The starting design was a 92-residue minibinder that sat against the strands and loops of its target, a surface-adhesin protein E-like domain-containing protein from Nitrosomonadales. Every structure and outcome described here was computed, and none was measured.

Target: MKKLLLILILALMNTNAIAEWTAVKWDHEDGGLTLYVDHATIRKENNRVKMLSLTDFEVIEKNETDLFSSRTQNEFDCEGKKMRQLYYALYSGSMGKGKMEHSNSEHLKWMPVKSGSMEEAMWTIACGKKA

Starting design: MIEELRKSIVEIDDDEYEVSLYEEDGKYFLRVVDENGNEVYTISAESGDNKELKKAFKEALKKYKYDKLDGKEKKLIRAIIKLAMMWIYLMR

Co-folded model of the target and the binder:
Amino acid sequence: MKKLLLILILALMNTNAIAEWTAVKWDHEDGGLTLYVDHATIRKENNRVKMLSLTDFEVIEKNETDLFSSRTQNEFDCEGKKMRQLYYALYSGSMGKGKMEHSNSEHLKWMPVKSGSMEEAMWTIACGKKA
Amino acid sequence: MIEELRKSIVEIDDDEYEVSLYEEDGKYFLRVVDENGNEVYTISAESGDNKELKKAFKEALKKYKYDKLDGKEKKLIRAIIKLAMMWIYLMR
Repeated sequence: MKKLLLILILALMNTNAIAEWTAVKWDHEDGGLTLYVDHATIRKENNRVKMLSLTDFEVIEKNETDLFSSRTQNEFDCEGKKMRQLYYALYSGSMGKGKMEHSNSEHLKWMPVKSGSMEEAMWTIACGKKA
Repeated sequence: MIEELRKSIVEIDDDEYEVSLYEEDGKYFLRVVDENGNEVYTISAESGDNKELKKAFKEALKKYKYDKLDGKEKKLIRAIIKLAMMWIYLMR
């Protein structure tokens, strides 16, 4: 039984108690991670958009010591439908909690956004596109 | 035929490691080199599928005898696995 109230409660978790993260779905997900975006971090400059995302991972085995998350700032080329990673930080816990184990601010290469991918879900949100 | 996809410096307890991800014919390879140029870890996966990645990382933990590693070595192998997962999931 899928309740609209249950969905609304989960959405409210993103407003005040849990740092503004909104869960995102995409067509070709196969498990292993859950994607979130922070709409308040969207920064548009013409055809370029920056946005923070958060990914929770199930690594090798399902236990608390192997759960981790990453916070990533991505930049999107909206007209070119491309994305690149600007910055990431890996955390020892879920949802950006725990210790920051490492980070990197070297920009990665621009990559095309594939149809049905996690990147397309992010690009759609960042660039204000229709699904 | 071999393509370097990602490279990063990872710092564990003030030591730096170069972590490189490359791909050949759908297979992924992760190479970890210390500051002296010594190859510390090499991990390969048959594909980027979730099942194949879990298999590859589980086999790597056995290969490098994770339970017998010291604290820094455990931190390193866990960090590079997490980094590789992030990179591969973002590209597929």

The binder's second helix made most of the contacts. Its Lys82, Leu83, Met85, Met86, Tyr89 and Leu90 covered a largely hydrophobic target surface that included Leu33, Phe57, Phe68, Tyr88 and Met118. The first helix lay against target Asp30 and Ile60, while the first strand reached target Tyr88, Asn104 and Leu108. Each trial made one substitution in the incumbent, the best design up to that point.

Trial 1 put phenylalanine in place of Arg6, on the binder's first strand, and predicted affinity was essentially unchanged. The ring rested on target Leu108, as arginine had. Making this contact more hydrophobic brought no evident benefit, and the starting design remained the incumbent.

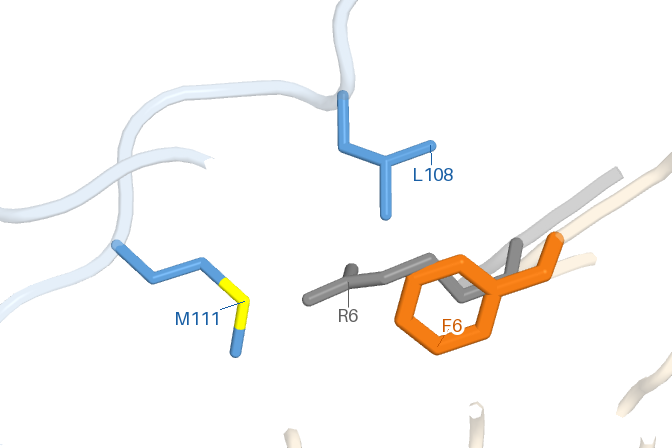
Phenylalanine in place of Arg6 near target Leu108 and Met111, with the old side chain gray, the new one orange and target residues blue. These views use one predicted model apiece and draw its polar contacts as dashes; the text follows the consensus of the predictions, so the two can differ.

In trial 2, alanine in place of Glu4 left predicted affinity about level. Neither side chain at this first-strand position made lasting contact with the target, which probably explains why the charge was dispensable. Glu4 stayed.

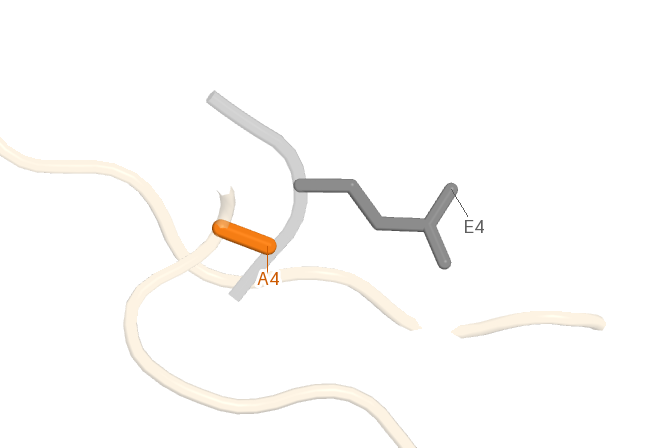
Alanine in place of Glu4, with no target residue near enough to draw.

Lysine in place of Arg6, in trial 3, was neither favored nor disfavored by the calculation. Lysine kept both the positive charge and the contact with target Leu108, suggesting that arginine's guanidinium group supplied nothing special. It was not adopted.

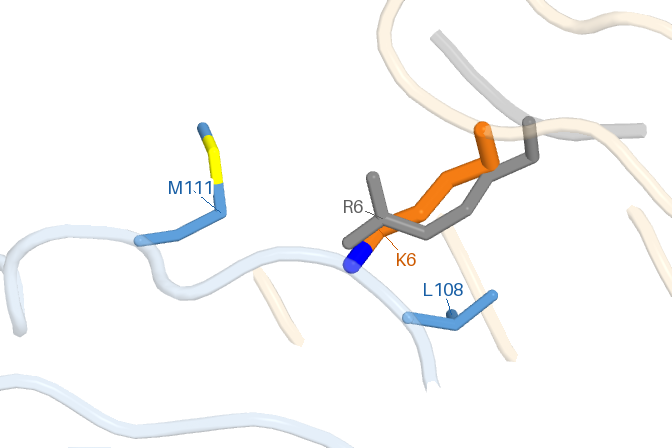
Lysine in place of Arg6, beside target Leu108 and Met111.

Trial 4 placed arginine at Lys54, in the binder's first helix, and gave a poorer predicted binder. Lysine had only grazed target Glu58, Val59 and Ile60. The variant could not be placed reliably on the target, so no contacts explained the cost of this conservative change. Lysine was retained.

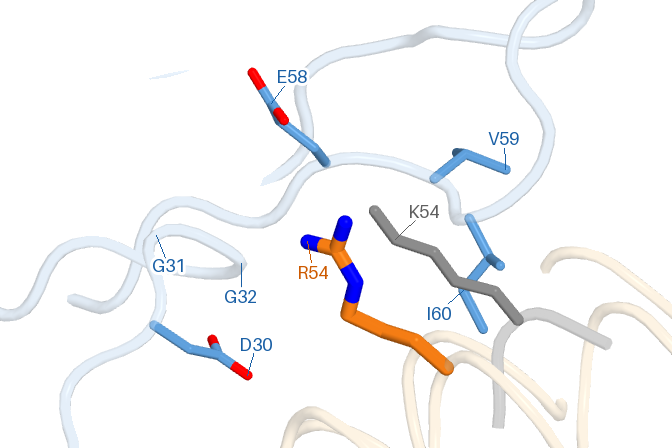
Arginine in place of Lys54, near target Asp30, Glu58, Val59 and Ile60.

With isoleucine in place of Met86, in trial 5, predicted affinity decreased. Methionine had reached from the second helix to target Phe57, Ser70 and Tyr88, whereas the variant's position on the target was uncertain. Isoleucine is shorter and branches close to the backbone, so it may have fitted this site badly despite being hydrophobic. It was discarded.

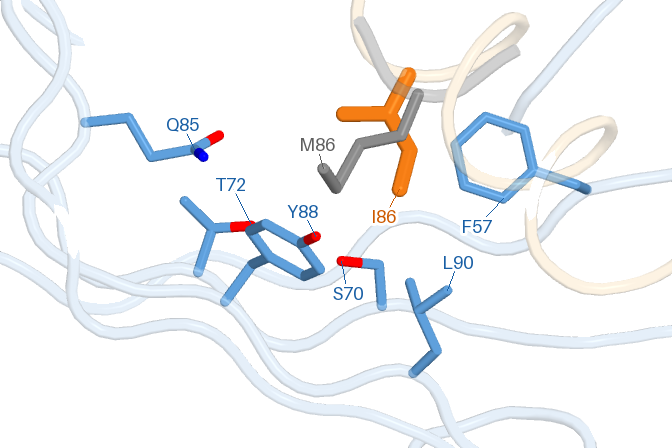
Isoleucine in place of Met86, among target Phe57, Ser70, Gln85 and Tyr88.

Trial 6, phenylalanine in place of Tyr89, made little difference to predicted affinity. This second-helix ring still lay against target Leu33 and Phe57, and now also met Gly32. The ring apparently did the packing without needing a hydroxyl, and the incumbent stood.

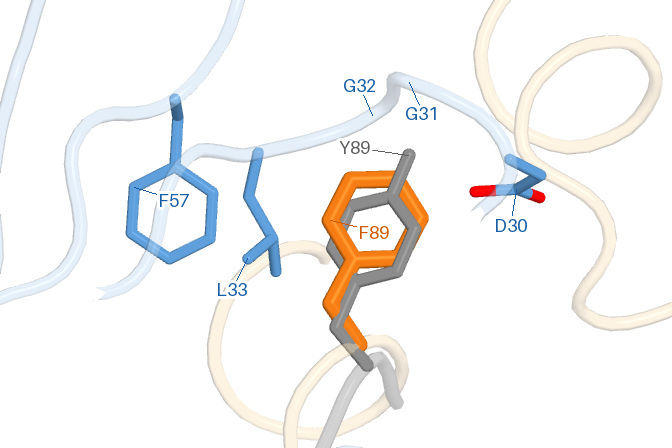
Phenylalanine in place of Tyr89, by target Gly32, Leu33 and Phe57.

In trial 7, histidine in place of Met86 produced a better predicted binder. It gave up methionine's contact with target Phe57 but kept those with Ser70 and Tyr88, added packing against target Leu90, and formed hydrogen bonds to Ser70 and Gln85. Elsewhere, binder Ser8 gained a hydrogen bond to target His102, and binder Leu83 reached target Leu90.

The site mixed greasy surfaces with polar groups. A flat imidazole ring can pack against the former and bond to the latter, which probably set it apart from both methionine and isoleucine. The His86 design became the incumbent.

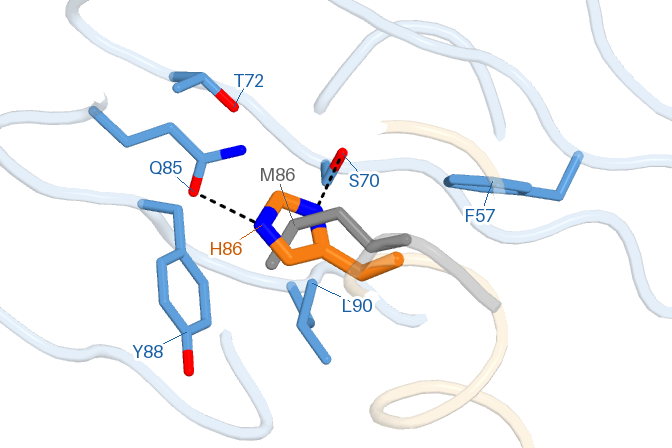
Histidine in place of Met86, surrounded by target Phe57, Ser70, Gln85, Tyr88 and Leu90.

Trial 8 added leucine in place of Ala79, and predicted affinity increased greatly. Alanine, earlier in the second helix, had made no persistent contact with the target. Leucine reached target His102, and binder Val10 and Leu83 now touched that residue too. The likely benefit was a small hydrophobic cluster around the histidine ring, shared between the binder's strand and helix. The new incumbent carried both Leu79 and His86.

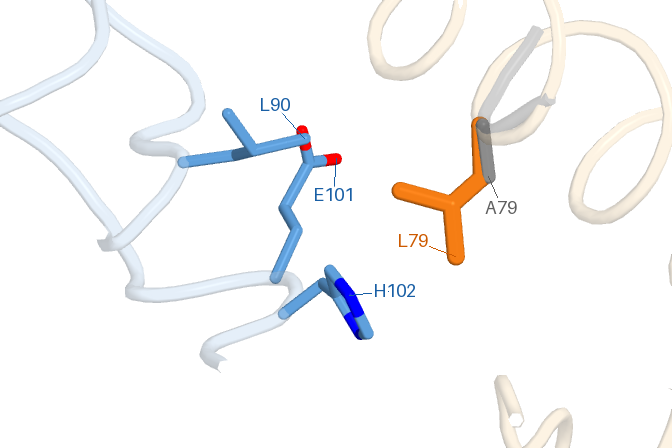
Leucine in place of Ala79, near target Leu90, Glu101 and His102.

Glycine in place of Lys82, in trial 9, was strongly disfavored by the calculation. This second-helix lysine had done two jobs, lying against target Phe68 and forming a salt bridge with Glu101. Glycine made only glancing contacts, and the hydrogen bond from binder Ser8 to target Asn104 also disappeared. Losing both jobs probably accounted for much of the cost, and glycine also tends to destabilize helices. Lys82 stayed.

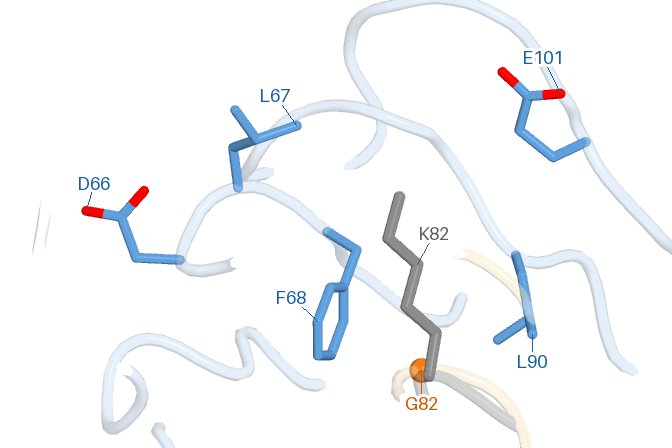
Glycine in place of Lys82, near target Phe68, Leu90 and Glu101.

Trial 10 introduced proline in place of Leu61, with no appreciable change in predicted affinity. Neither residue at this first-helix position consistently touched the target. Proline usually disrupts helices, so this neutral result offered little assurance about folding. It was not carried forward.

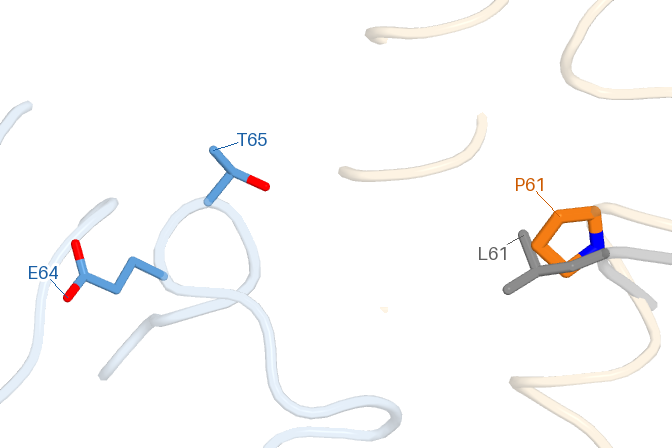
Proline in place of Leu61, with target Glu64 and Thr65 nearby.

Predicted affinity was lower in trial 11, with leucine in place of Lys82. Leucine packed against target Phe57, Leu67 and Leu90, but lost lysine's contacts with Phe68 and Glu101. Binder Lys75 also came close to the like-charged target Lys99. The penalty was milder than with glycine, suggesting that hydrophobic bulk recovered part of lysine's contribution but could not replace its reach and charge. The incumbent was kept.

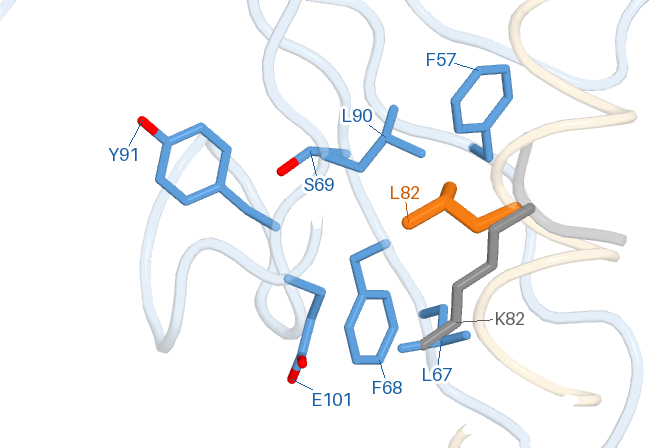
Leucine in place of Lys82, among target Phe57, Leu67, Phe68, Leu90 and Glu101.

In trial 12, serine in place of Leu83 made a poorer predicted binder. From the second helix, leucine had spanned target Tyr88, Leu90 and His102, while serine only brushed the latter two. A small polar side chain presumably left this hydrophobic patch underfilled, and Leu83 was retained.

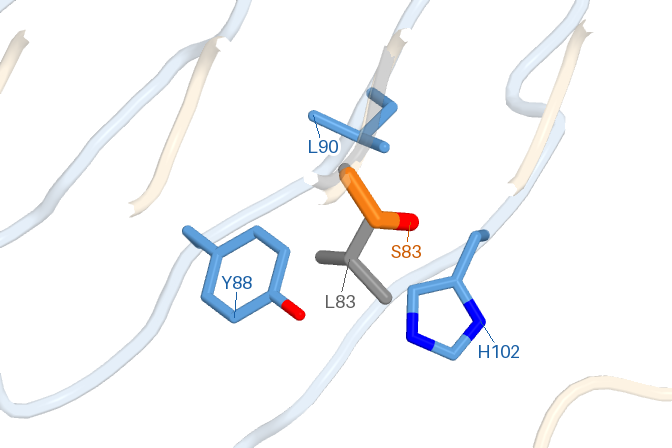
Serine in place of Leu83, facing target Tyr88, Leu90 and His102.

Trial 13 put lysine in place of Leu79, and predicted affinity decreased sharply. Lysine lay against target Glu101 and hydrogen-bonded to its backbone, but left His102. Binder Val10 and Leu83 lost their contacts with that histidine as well. As with the original alanine, the cluster was absent, supporting the inference that leucine held it together. The new hydrogen bond did not compensate, and Leu79 stayed.

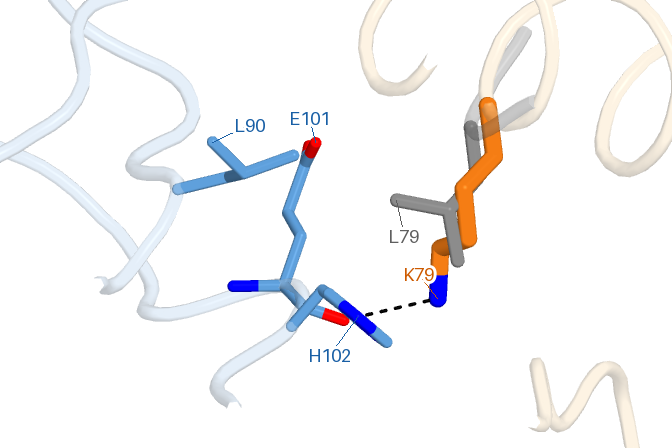
Lysine in place of Leu79, beside target Glu101 and His102.

Alanine in place of His86, in trial 14, yielded a much poorer predicted binder. It touched target Phe57 and Leu90, but lost the hydrogen bonds to Ser70 and Gln85 and the packing against Tyr88. Binder Leu79 also lost contact with target His102. New hydrogen bonds from binder Arg6 and Trp87 did not rescue the design. The site seemed to require reach and to reward hydrogen bonding, and histidine was kept.

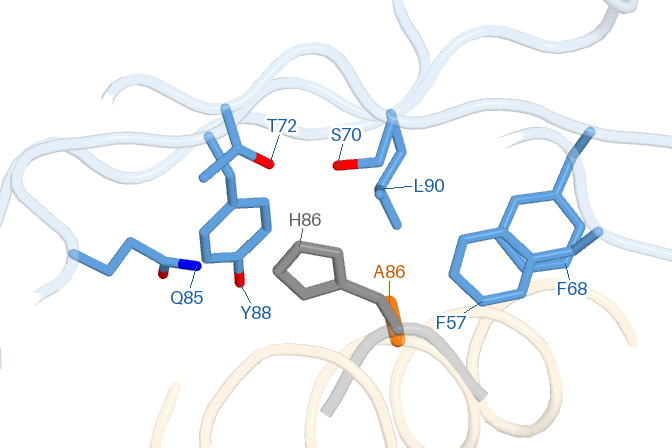
Alanine in place of His86, near target Phe57, Ser70, Gln85, Tyr88 and Leu90.

With threonine in place of Ser8, in trial 15, predicted affinity held roughly steady. Serine had hydrogen-bonded from the first strand to target His102 and Asn104. Threonine kept the bond to Asn104 and packed against His102 instead, while binder Leu83 lost contact with that ring. Either small hydroxyl-bearing residue appeared adequate, and the incumbent did not change.

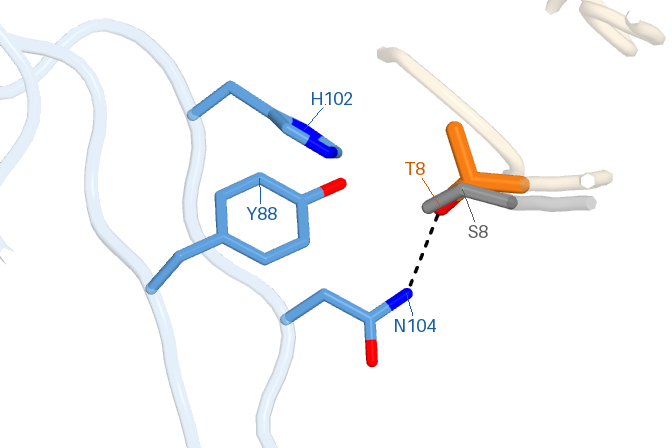
Threonine in place of Ser8, by target Tyr88, His102 and Asn104.

The calculation disfavored leucine in place of Lys54 in trial 16. In the incumbent, this lysine now formed a salt bridge with target Glu58 and rested on Ile60. Leucine maintained neither contact, and binder Asn50 lost its backbone hydrogen bond to target Asp30, although binder Lys51 gained contacts there. The lost salt bridge may have mattered, but arginine had also fared worse in the starting design, so charge alone did not explain the preference. Lysine remained.

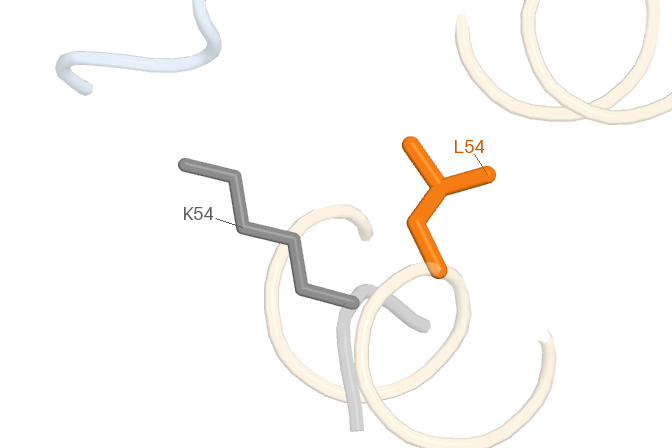
Leucine in place of Lys54, with the old binder laid onto the new pose and no target residue close enough to draw.

Trial 17 tried tryptophan in place of Tyr66, in a binder loop, and predicted affinity was lower. Tyrosine had scarcely reached target Glu64, whereas the larger ring packed against it. Meanwhile, binder Asn50 lost contact with target Gly31, and binder Met85 with target Ile60. The extra bulk may have shifted the binder, though the contacts did not establish a cause. The substitution was dropped.

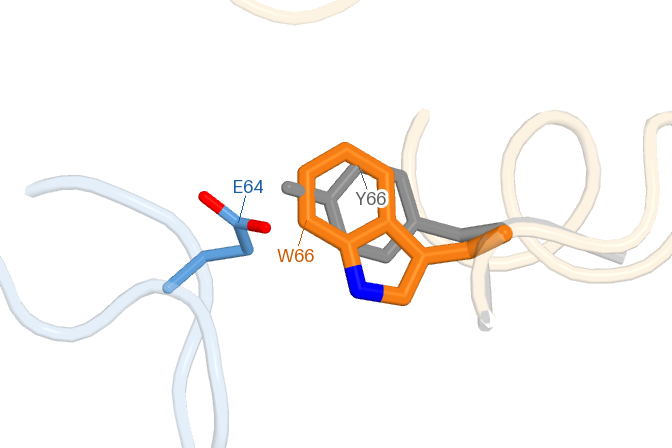
Tryptophan in place of Tyr66, next to target Glu64.

In trial 18, glutamate in place of Arg6 left predicted affinity much the same. It too rested on target Leu108. Binder Trp87 gained a hydrogen bond to target Tyr88, while binder Ser8 lost one to target Asn104. With aromatic, positive and negative side chains all tolerated, position 6 appeared insensitive to charge. Arg6 was kept.

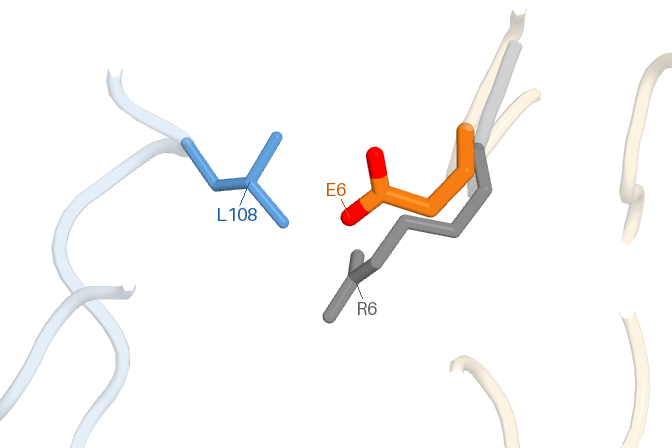
Glutamate in place of Arg6, against target Leu108.

The best design overall was the one from trial 8, with histidine in place of Met86 and leucine in place of Ala79. It was a far better predicted binder than the starting design, and its interface was modelled with confidence.

Final design: MIEELRKSIVEIDDDEYEVSLYEEDGKYFLRVVDENGNEVYTISAESGDNKELKKAFKEALKKYKYDKLDGKEKKLIRLIIKLAMHWIYLMR

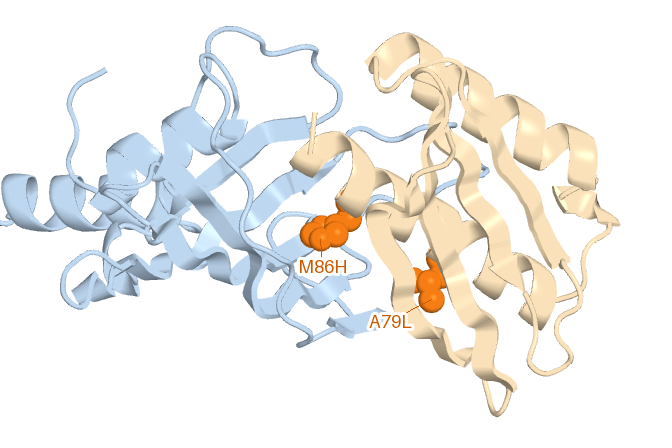
The whole final complex, with the target pale blue, the binder pale orange and the substituted Leu79 and His86 side chains as orange spheres.

For this target, the predictions favored an interface carried by the binder's second helix. They favored leucine at 79 to cover target His102, and leucine at 83 to span target Tyr88, Leu90 and His102. At 82 they preferred lysine, which could lie along target Phe68 and pair with Glu101. At 86 they preferred histidine, which combined packing with hydrogen bonds to target Ser70 and Gln85. On the first helix, Lys54 near target Glu58 outperformed both replacements.

There was more freedom at binder position 89, where either ring tried suited target Leu33 and Phe57, at 8, where serine or threonine served, and at 4 and 6. The predictions argued against small side chains at 79, 82, 83 or 86, lysine at 79, leucine at 54 or 82, arginine at 54, isoleucine at 86 and tryptophan at 66.